Interviewer: The target is a lipocalin-like protein from Myroides.

Target sequence: MKTFKLLKNIGLILFLGLVTTACSSSDDNKGGKGSNLLENVPKGEIVPEAQRFITLTGYDENVAVKSNSATVLNADSQKWWRMEKSGVIYWYEGKYETDVEDGDFTYYAFYPNGKLYARYTLEDTPIEYASWRWIDSSKSKIGVKTSFTEELVYEITELNSFGVTYAHIISEMGYTTVLWEQYKLGN

Starting minibinder: IKEYRKRPREAKKALKEIVEEVLKDDDFTKEDFEEIAEAVKNKFQVPSEYVKYTMDKAILKKRLK

Predicted structure:
């Protein structure tokens, strides 16, 4: 069993919590008031519905999904998106506070077969780390599922030839947390 | 003083550090993932879904290196 690991992990959590508290300070409140949960998520052009699949993946849906097994997809068409920024928005009692940081600068690919791949550089061999799917018929939301979590649903706020941005809303513990990721085309 | 909403940068930094330290063991299971996420939620009052999201990112980062 994992009793030793559990005790170690709890001990580490308690220890790191003490250190963080001792070093903590805050100069500014970067919050505001609003009622639209996605108001402070970065936004951009979202191409028409018919273009969303090829814009995100690099492949025509009719070719990549409806093709028989004899059709070979050109790997050079696969789009690779680099995560440039990410952020968290905290909503409590009609007020919000935001925290923006650099992305992980890793490259991500939405494969037409419903797999998500990642690589640190464009020269690295990609690894499969998740599955993805369209949640809705208008292709406005995607679901992403890893081995360790339940499927997270993201609403798209930008999808065009240069960028992808999307956000996930968490309603838990009496407040709302919005997670967003912003990507730039890397290839 | 431990509310994630009031000190989001400090709580977020602590979460990332805890996650990276915990993930030094390669035999990490889904049950370990759930237990750690619950403990971090209780300690820092951070939603468990955000903890799991952060842990997933750290796991991927480790696999890519």
């Amino acid at each position: 069993m994992k009793t030793f690991k559990l005790l170690k992990n709890i001990g580490l959590i308690l220890f790191l919590g003490l250190v963080t508290t001792a070093c903590s300070s805050s100069d500014d409140n970067k919050g505001g008031k609003g009622s639209n949960l996605l108001e402070n998520v970065p936004k951009g052009e979202i191409v028409p519905e018919a273009q969303r699949f090829i814009t995100l993946t690099g492949y025509d849906e009719n070719v990549a999904v409806k093709s028989n097994s004899a059709t070979v997809l050109n790997a050079d068409s696969q789009k690779w998106w680099r995560m440039e920024k990410s952020g968290v928005i905290y909503w409590y009692e009609g007020k919000y506070e935001t925290d923006v940081e650099d992305g992980d600068f890793t490259y991500y690919a939405f494969y037409p077969n419903g797999k998500l791949y990642a690589r640190y550089t464009l020269e690295d061999t990609p690894i499969e780390y998740a599955s993805w799917r369209w949640i809705d018929s208008s292709k406005s939301k995607i679901g992403v599922k890893t081995s360790f979590t339940e499927e997270l649903v993201y609403e798209i706020t930008e999808l065009n030839s240069f960028g992808v941005t999307y956000a996930h809303i968490i309603s838990e513990m009496g407040y709302t947390t919005v997670l967003w990721e912003q990507y730039k085309l890397g290839n | 003083i431990k509310e994630y909403r009031k000190r989001p940068r400090e709580a977020k930094k602590a979460l990332k550090e805890i996650v990276e330290e915990v993930l030094k063991d390669d035999d990490f299971t889904k049950e370990d993932f759930e237990e750690i996420a619950e403990a971090v939620k209780n300690k820092f009052q951070v939603p468990s879904e955000y903890v799991k999201y952060t842990m997933d990112k750290a796991i991927l980062k480790k696999r890519l290196k």

Every structure and effect here is a computational prediction, unconfirmed by experiment.

The first step mutates binder Tyr4, which rests against target Tyr90. Is Tyr4→Phe harmful or helpful to the complex?

Designer: Neither; the prediction is roughly neutral, so the starting design remains our template. Phe4 keeps that contact and also meets target Tyr175, suggesting that the hydroxyl is dispensable.

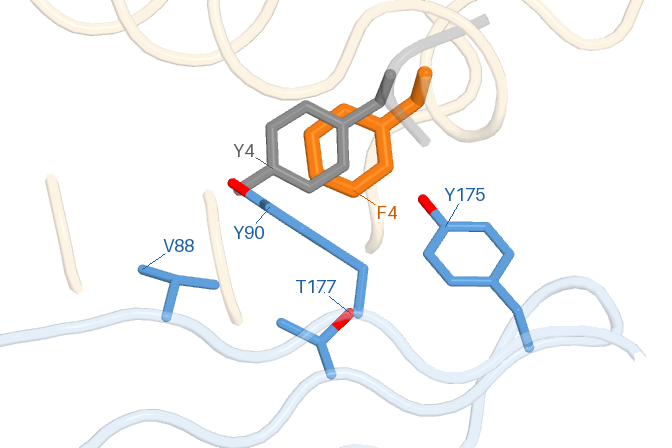
Tyr4→Phe near target Tyr90 and Tyr175, with the old side chain gray, the new one orange and target residues blue. Dashes in these pictures mark polar contacts in a single prediction; the discussion ignores those that don't recur across predictions.

Interviewer: Next come Phe33→Glu, Glu34→Asn and Pro47→Asn. On the target, Phe33 contacts Phe148 and Thr149, Glu34 grazes Phe148, and Pro47 meets Glu172 and Tyr175. Would this variant bind weaker or stronger?

Designer: Weaker, the model predicts, so we drop it. Asn47 hydrogen-bonds to target Glu172 but leaves Tyr175. Glu33 keeps only Phe148, while Asn34 and binder Phe28 lose touch with it. Replacing an aromatic neighbor of that hydrophobic ring with a charge may be costly, though the mutations aren't separated.

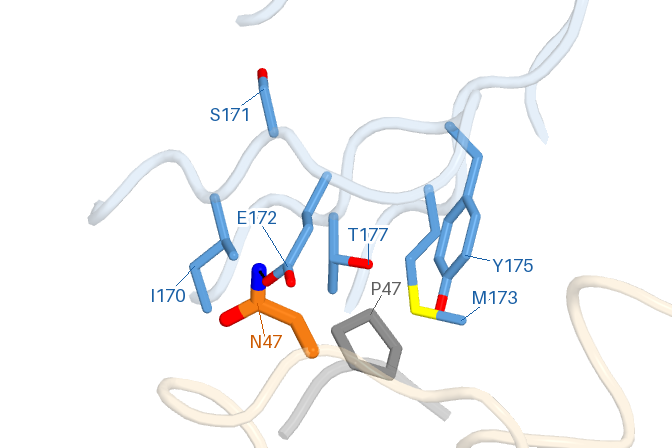
Pro47→Asn near target Ile170, Glu172 and Tyr175.

Interviewer: Binder Glu49 hydrogen-bonds to target His168 and touches Ile170. Suppose Glu49→Met were present. Would binding be poorer?

Designer: No, it is predicted to be about as good, and the template stays. Met49 lies against target Glu150, Leu152 and Ile170, so extra packing may offset the lost hydrogen bond.

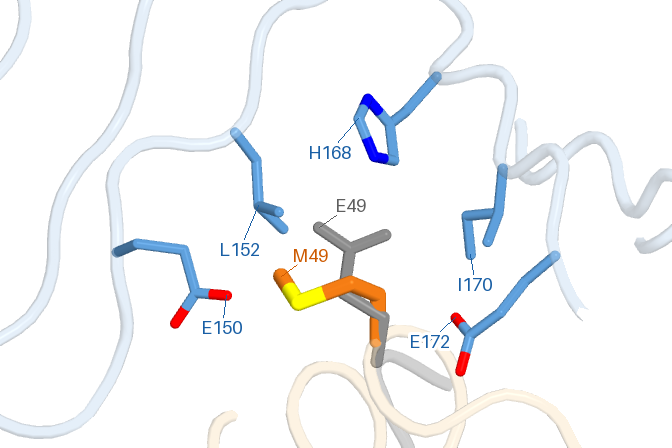
Glu49→Met near target Leu152, His168 and Ile170.

Interviewer: Neither Ile1 nor Lys61 of the binder makes steady contact with the target. Are Ile1→Leu and Lys61→Gln harmful or helpful?

Designer: Helpful in the prediction, and this becomes the template. Leu1 settles against target Tyr96 and Glu97, while Gln61 hydrogen-bonds to target Asp104 and Thr106. Binder Lys2 and Arg5 gain contacts too. Engaging idle positions near both ends of the chain plausibly helps, but I can't divide the credit.

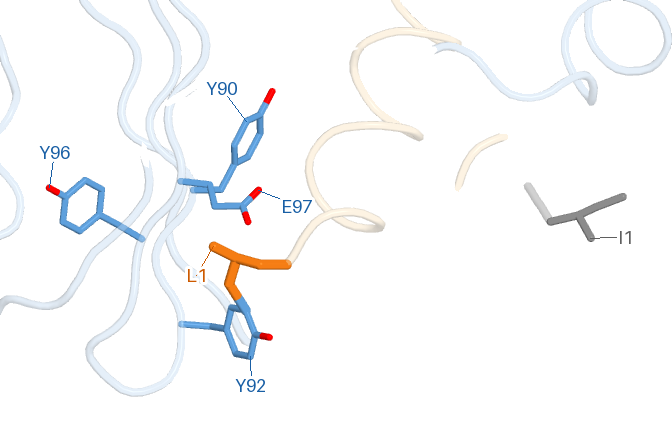
Ile1→Leu near target Tyr96 and Glu97, with the old binder overlaid on the new pose.

Interviewer: Binder Lys43 now touches target Ile13 and Gly17, and binder Gln45 brushes target Met173. Would Lys43→Tyr with Gln45→Asn bind weaker or stronger?

Designer: Probably neither; the computed result is roughly equal, so we keep the template. Tyr43 covers target Leu14 and Gly17, and Asn45 sits against Met173. Binder Lys2 loses its salt bridge to target Asp27, so gains and losses may cancel.

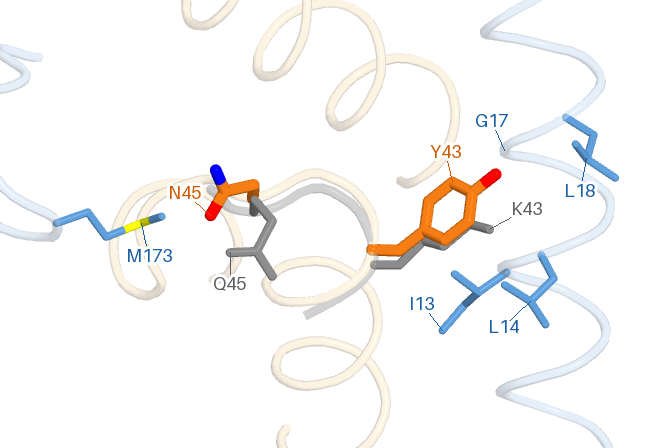
Lys43→Tyr and Gln45→Asn near target Leu14, Gly17 and Met173.

Interviewer: In this template, binder Tyr4 lies against target Tyr92 and Tyr175. Would Tyr4→Phe make a poorer binder here?

Designer: No, predicted binding is about the same, and we don't adopt it. Phe4 retains both neighbors and adds target Tyr90. Either ring seems to suit this aromatic patch.

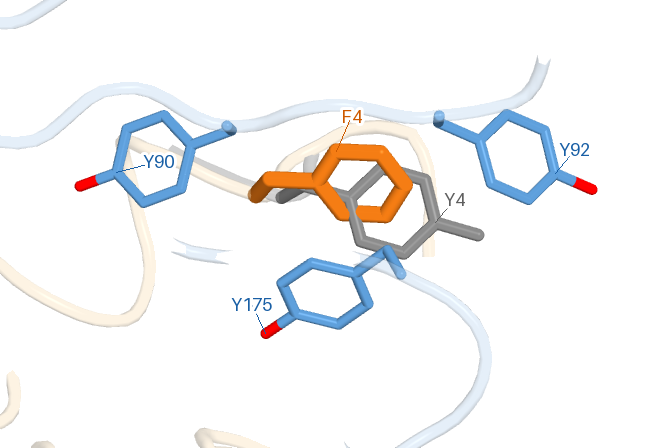
Tyr4→Phe among target Tyr90, Tyr92 and Tyr175.

Interviewer: Now combine Tyr4→Phe with Phe28→Ile and Met55→Leu. Tyr4 has those same neighbors, Phe28 touches target Phe148, and Met55 has no steady target contact. Harmful or helpful?

Designer: Helpful, by the prediction, and all three enter the template. Phe4 again adds target Tyr90, Ile28 stays on Phe148, and Leu55 remains off the interface. Since Phe4 alone is neutral, the gain presumably needs one or both of the others, but the contacts don't explain it.

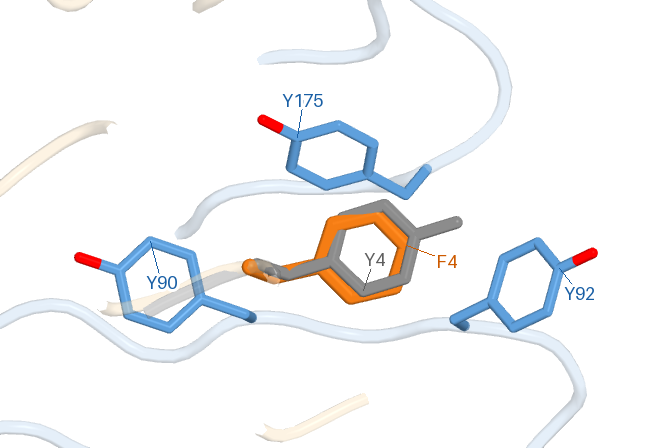
Tyr4→Phe in the triple mutant, beside target Tyr90, Tyr92 and Tyr175.

Interviewer: Binder Glu17 and Phe44 have no steady target partners, and Thr29 only skims target Phe148. Would Glu17→Lys, Thr29→Pro and Phe44→Tyr bind weaker or stronger?

Designer: Weaker is the prediction, so they are discarded. Tyr44 hydrogen-bonds to the target backbone at Ile13 and Gly17, Lys17 finds no partner, and Pro29 grazes target Lys5. Meanwhile, binder Arg5 loses its salt bridges to target Glu97 and Asp99. That may outweigh the new bonds, though which mutation causes it is unclear.

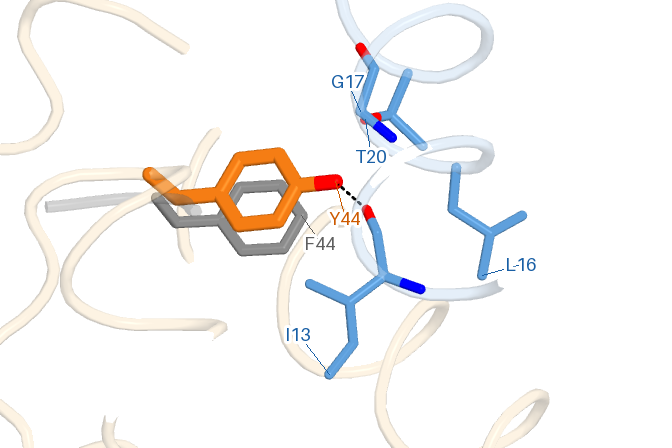
Phe44→Tyr near target Ile13 and Gly17.

Interviewer: Besides forming those salt bridges, the template's Arg5 touches target Asn29 and Tyr90. Suppose Arg5→Asp were present. Would binding be poorer?

Designer: Yes, poorer in the model, so arginine stays. Asp5 makes no steady contact, and binder Leu1 comes away from target Lys95, Tyr96 and Glu97. A short, negative side chain cannot bridge to those acids and is probably repelled by them.

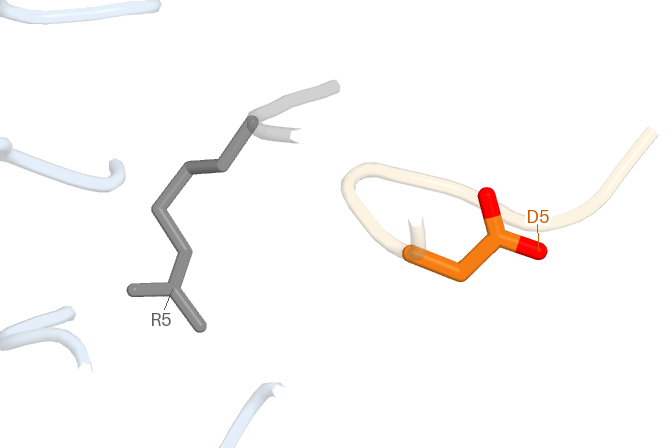
Arg5→Asp with the old binder overlaid on the new pose, and no target residue close enough to draw.

Interviewer: Binder Val22 makes only glancing contact with target Asn9. Is Val22→Trp harmful or helpful?

Designer: Roughly neutral in the prediction, leaving the template unchanged. The large ring reaches target Gly11, Leu12 and Phe15, but binder Ile18 loses target Ile13, and binder Lys43 loses target Leu14. Contacts along this hydrophobic stretch seem mostly to be exchanged.

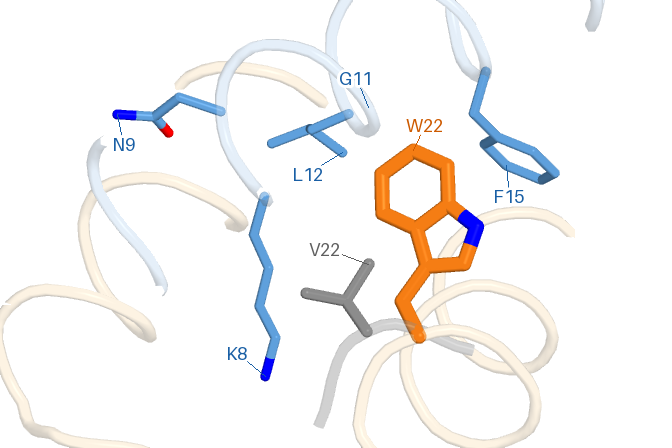
Val22→Trp near target Gly11, Leu12 and Phe15.

Interviewer: Consider Arg5→Ser, Arg9→His and Glu17→Met. Arg5 pairs with target Glu97 and Asp99, Arg9 also pairs with Asp99, and Glu17 has no steady partner. Weaker or stronger?

Designer: Weaker, as computed, and we set them aside. Met17 gains target Ile13, but Ser5 and His9 hardly reach the target, and binder Leu1 loses its hold again. Binder Lys12 picks up target Asp99, apparently without making up for the arginines. That fits the Arg5→Asp result, although no mutation is isolated here.

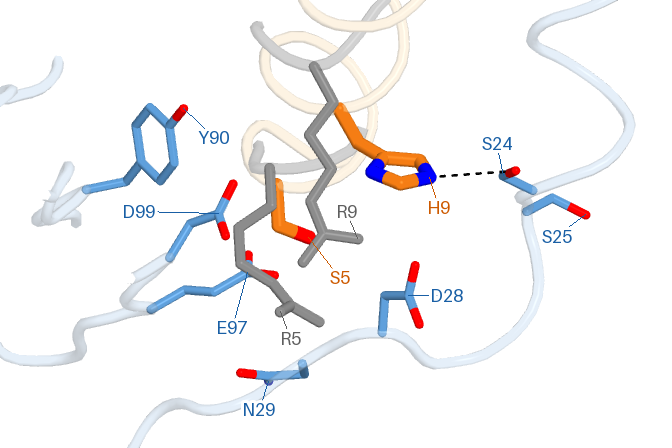
Arg5→Ser and Arg9→His near target Asp28, Glu97 and Asp99.

Interviewer: Binder Lys43 currently leans on target Leu14. Would Lys43→Phe make a poorer binder?

Designer: Yes, predicted binding is poorer, so lysine stays. Phe43 still touches target Leu14, but the pose shifts and binder Leu1 leaves target Lys95, Tyr96 and Glu97. That distant loss may matter. Tyrosine is tolerated here in the earlier double mutant, so I can't simply blame an aromatic ring.

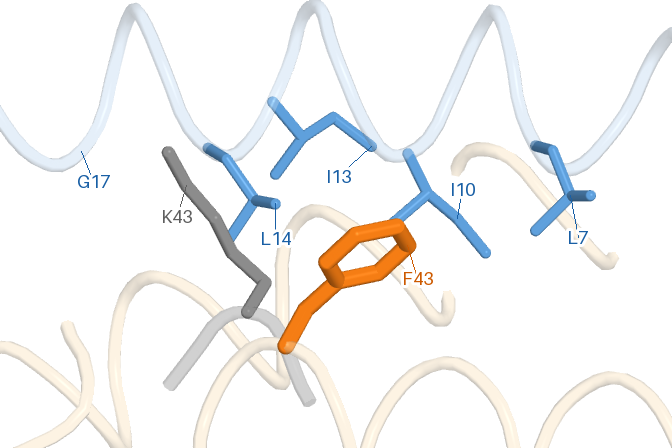
Lys43→Phe near target Ile13, Leu14 and Gly17.

Interviewer: Binder Ile18 contacts target Ile13, while binder Tyr53 lies on target Leu179 and hydrogen-bonds to Glu181. Are Ile18→Val and Tyr53→Glu harmful or helpful?

Designer: Harmful, according to the model, and neither is kept. Val18 moves to target Ile10. Glu53 touches target Leu152 and hydrogen-bonds to Tyr154 and His168, but gives up Leu179 and Glu181. Losing the ring and placing an acid near another acid could both hurt, although Val18 may contribute.

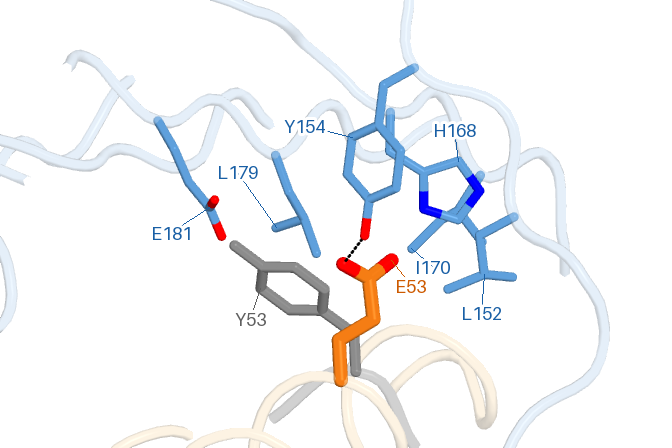
Tyr53→Glu near target Tyr154, His168, Leu179 and Glu181.

Interviewer: Binder Pro8 sits against target Tyr90. Would Pro8→Val bind weaker or stronger?

Designer: Stronger, the model predicts, making this the new template. Val8 keeps target Tyr90, and binder Leu1 gains target Tyr90 and Tyr175, though a few contacts elsewhere lapse. Valine restores a backbone hydrogen-bond donor that proline lacks, which may let the first helix seat better.

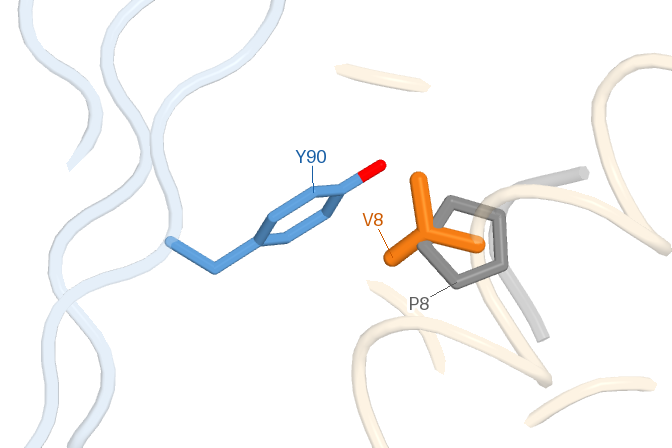
Pro8→Val beside target Tyr90.

Interviewer: Binder Lys2 lightly touches target Asp28 and Glu97, and binder Ile18 now rests on target Ile10. Suppose Lys2→His and Ile18→Met were present. Would binding be poorer?

Designer: No, it is expected to be about as good, and the template stands. His2 hydrogen-bonds to target Glu97 and Met18 adds target Ile13, while binder Tyr53 loses target Leu152. These small changes may balance out.

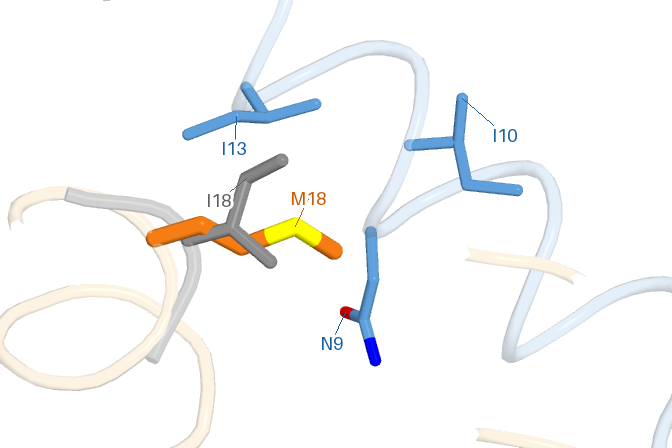
Ile18→Met near target Ile10 and Ile13.

Interviewer: Which design is best overall?

Designer: The one carrying Ile1→Leu, Tyr4→Phe, Pro8→Val, Phe28→Ile, Met55→Leu and Lys61→Gln. Its predicted binding is far better than the start's, with a confidently modelled interface.

Final sequence: LKEFRKRVREAKKALKEIVEEVLKDDDITKEDFEEIAEAVKNKFQVPSEYVKYTLDKAILQKRLK

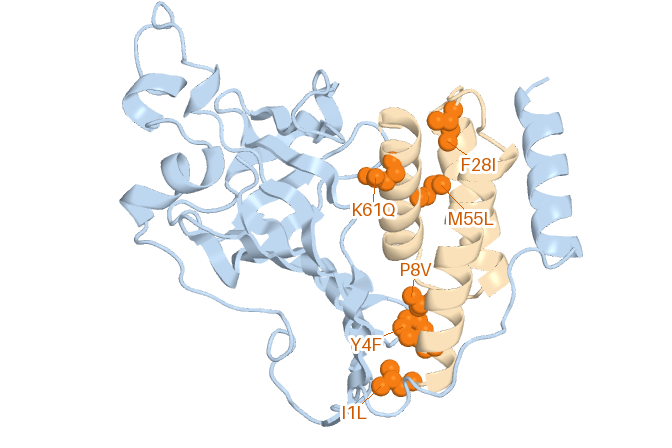
The final complex, with the target pale blue, the binder pale orange and side chains that differ from the start as orange spheres.

Interviewer: What does this target want from a binder?

Designer: The predictions favor hydrophobic side chains at binder positions 1 and 8, with either ring at 4, against the target's tyrosine patch around Tyr90. Beside them, they favor long, positive side chains, with Arg5, Arg9 and Lys12 facing target Glu97, Asp99 and Glu101. Of these, only Arg5 is tested alone.

Binder Ile28, Phe33 and Ile59 give target Phe148 hydrophobic neighbors. In the third helix, Tyr53 offers both a ring and a hydrogen bond to target Leu179 and Glu181, and polar Gln61 reaches target Asp104 and Thr106. Binder Leu60 and Leu64, never varied, pack around target Ala118.

The predictions argue against an acid at binder position 5, phenylalanine at 43 and proline at 8, and less certainly against acids at 33 and 53. Above all, they discourage gaining a local contact at the expense of the hold made by binder Leu1 and Arg5.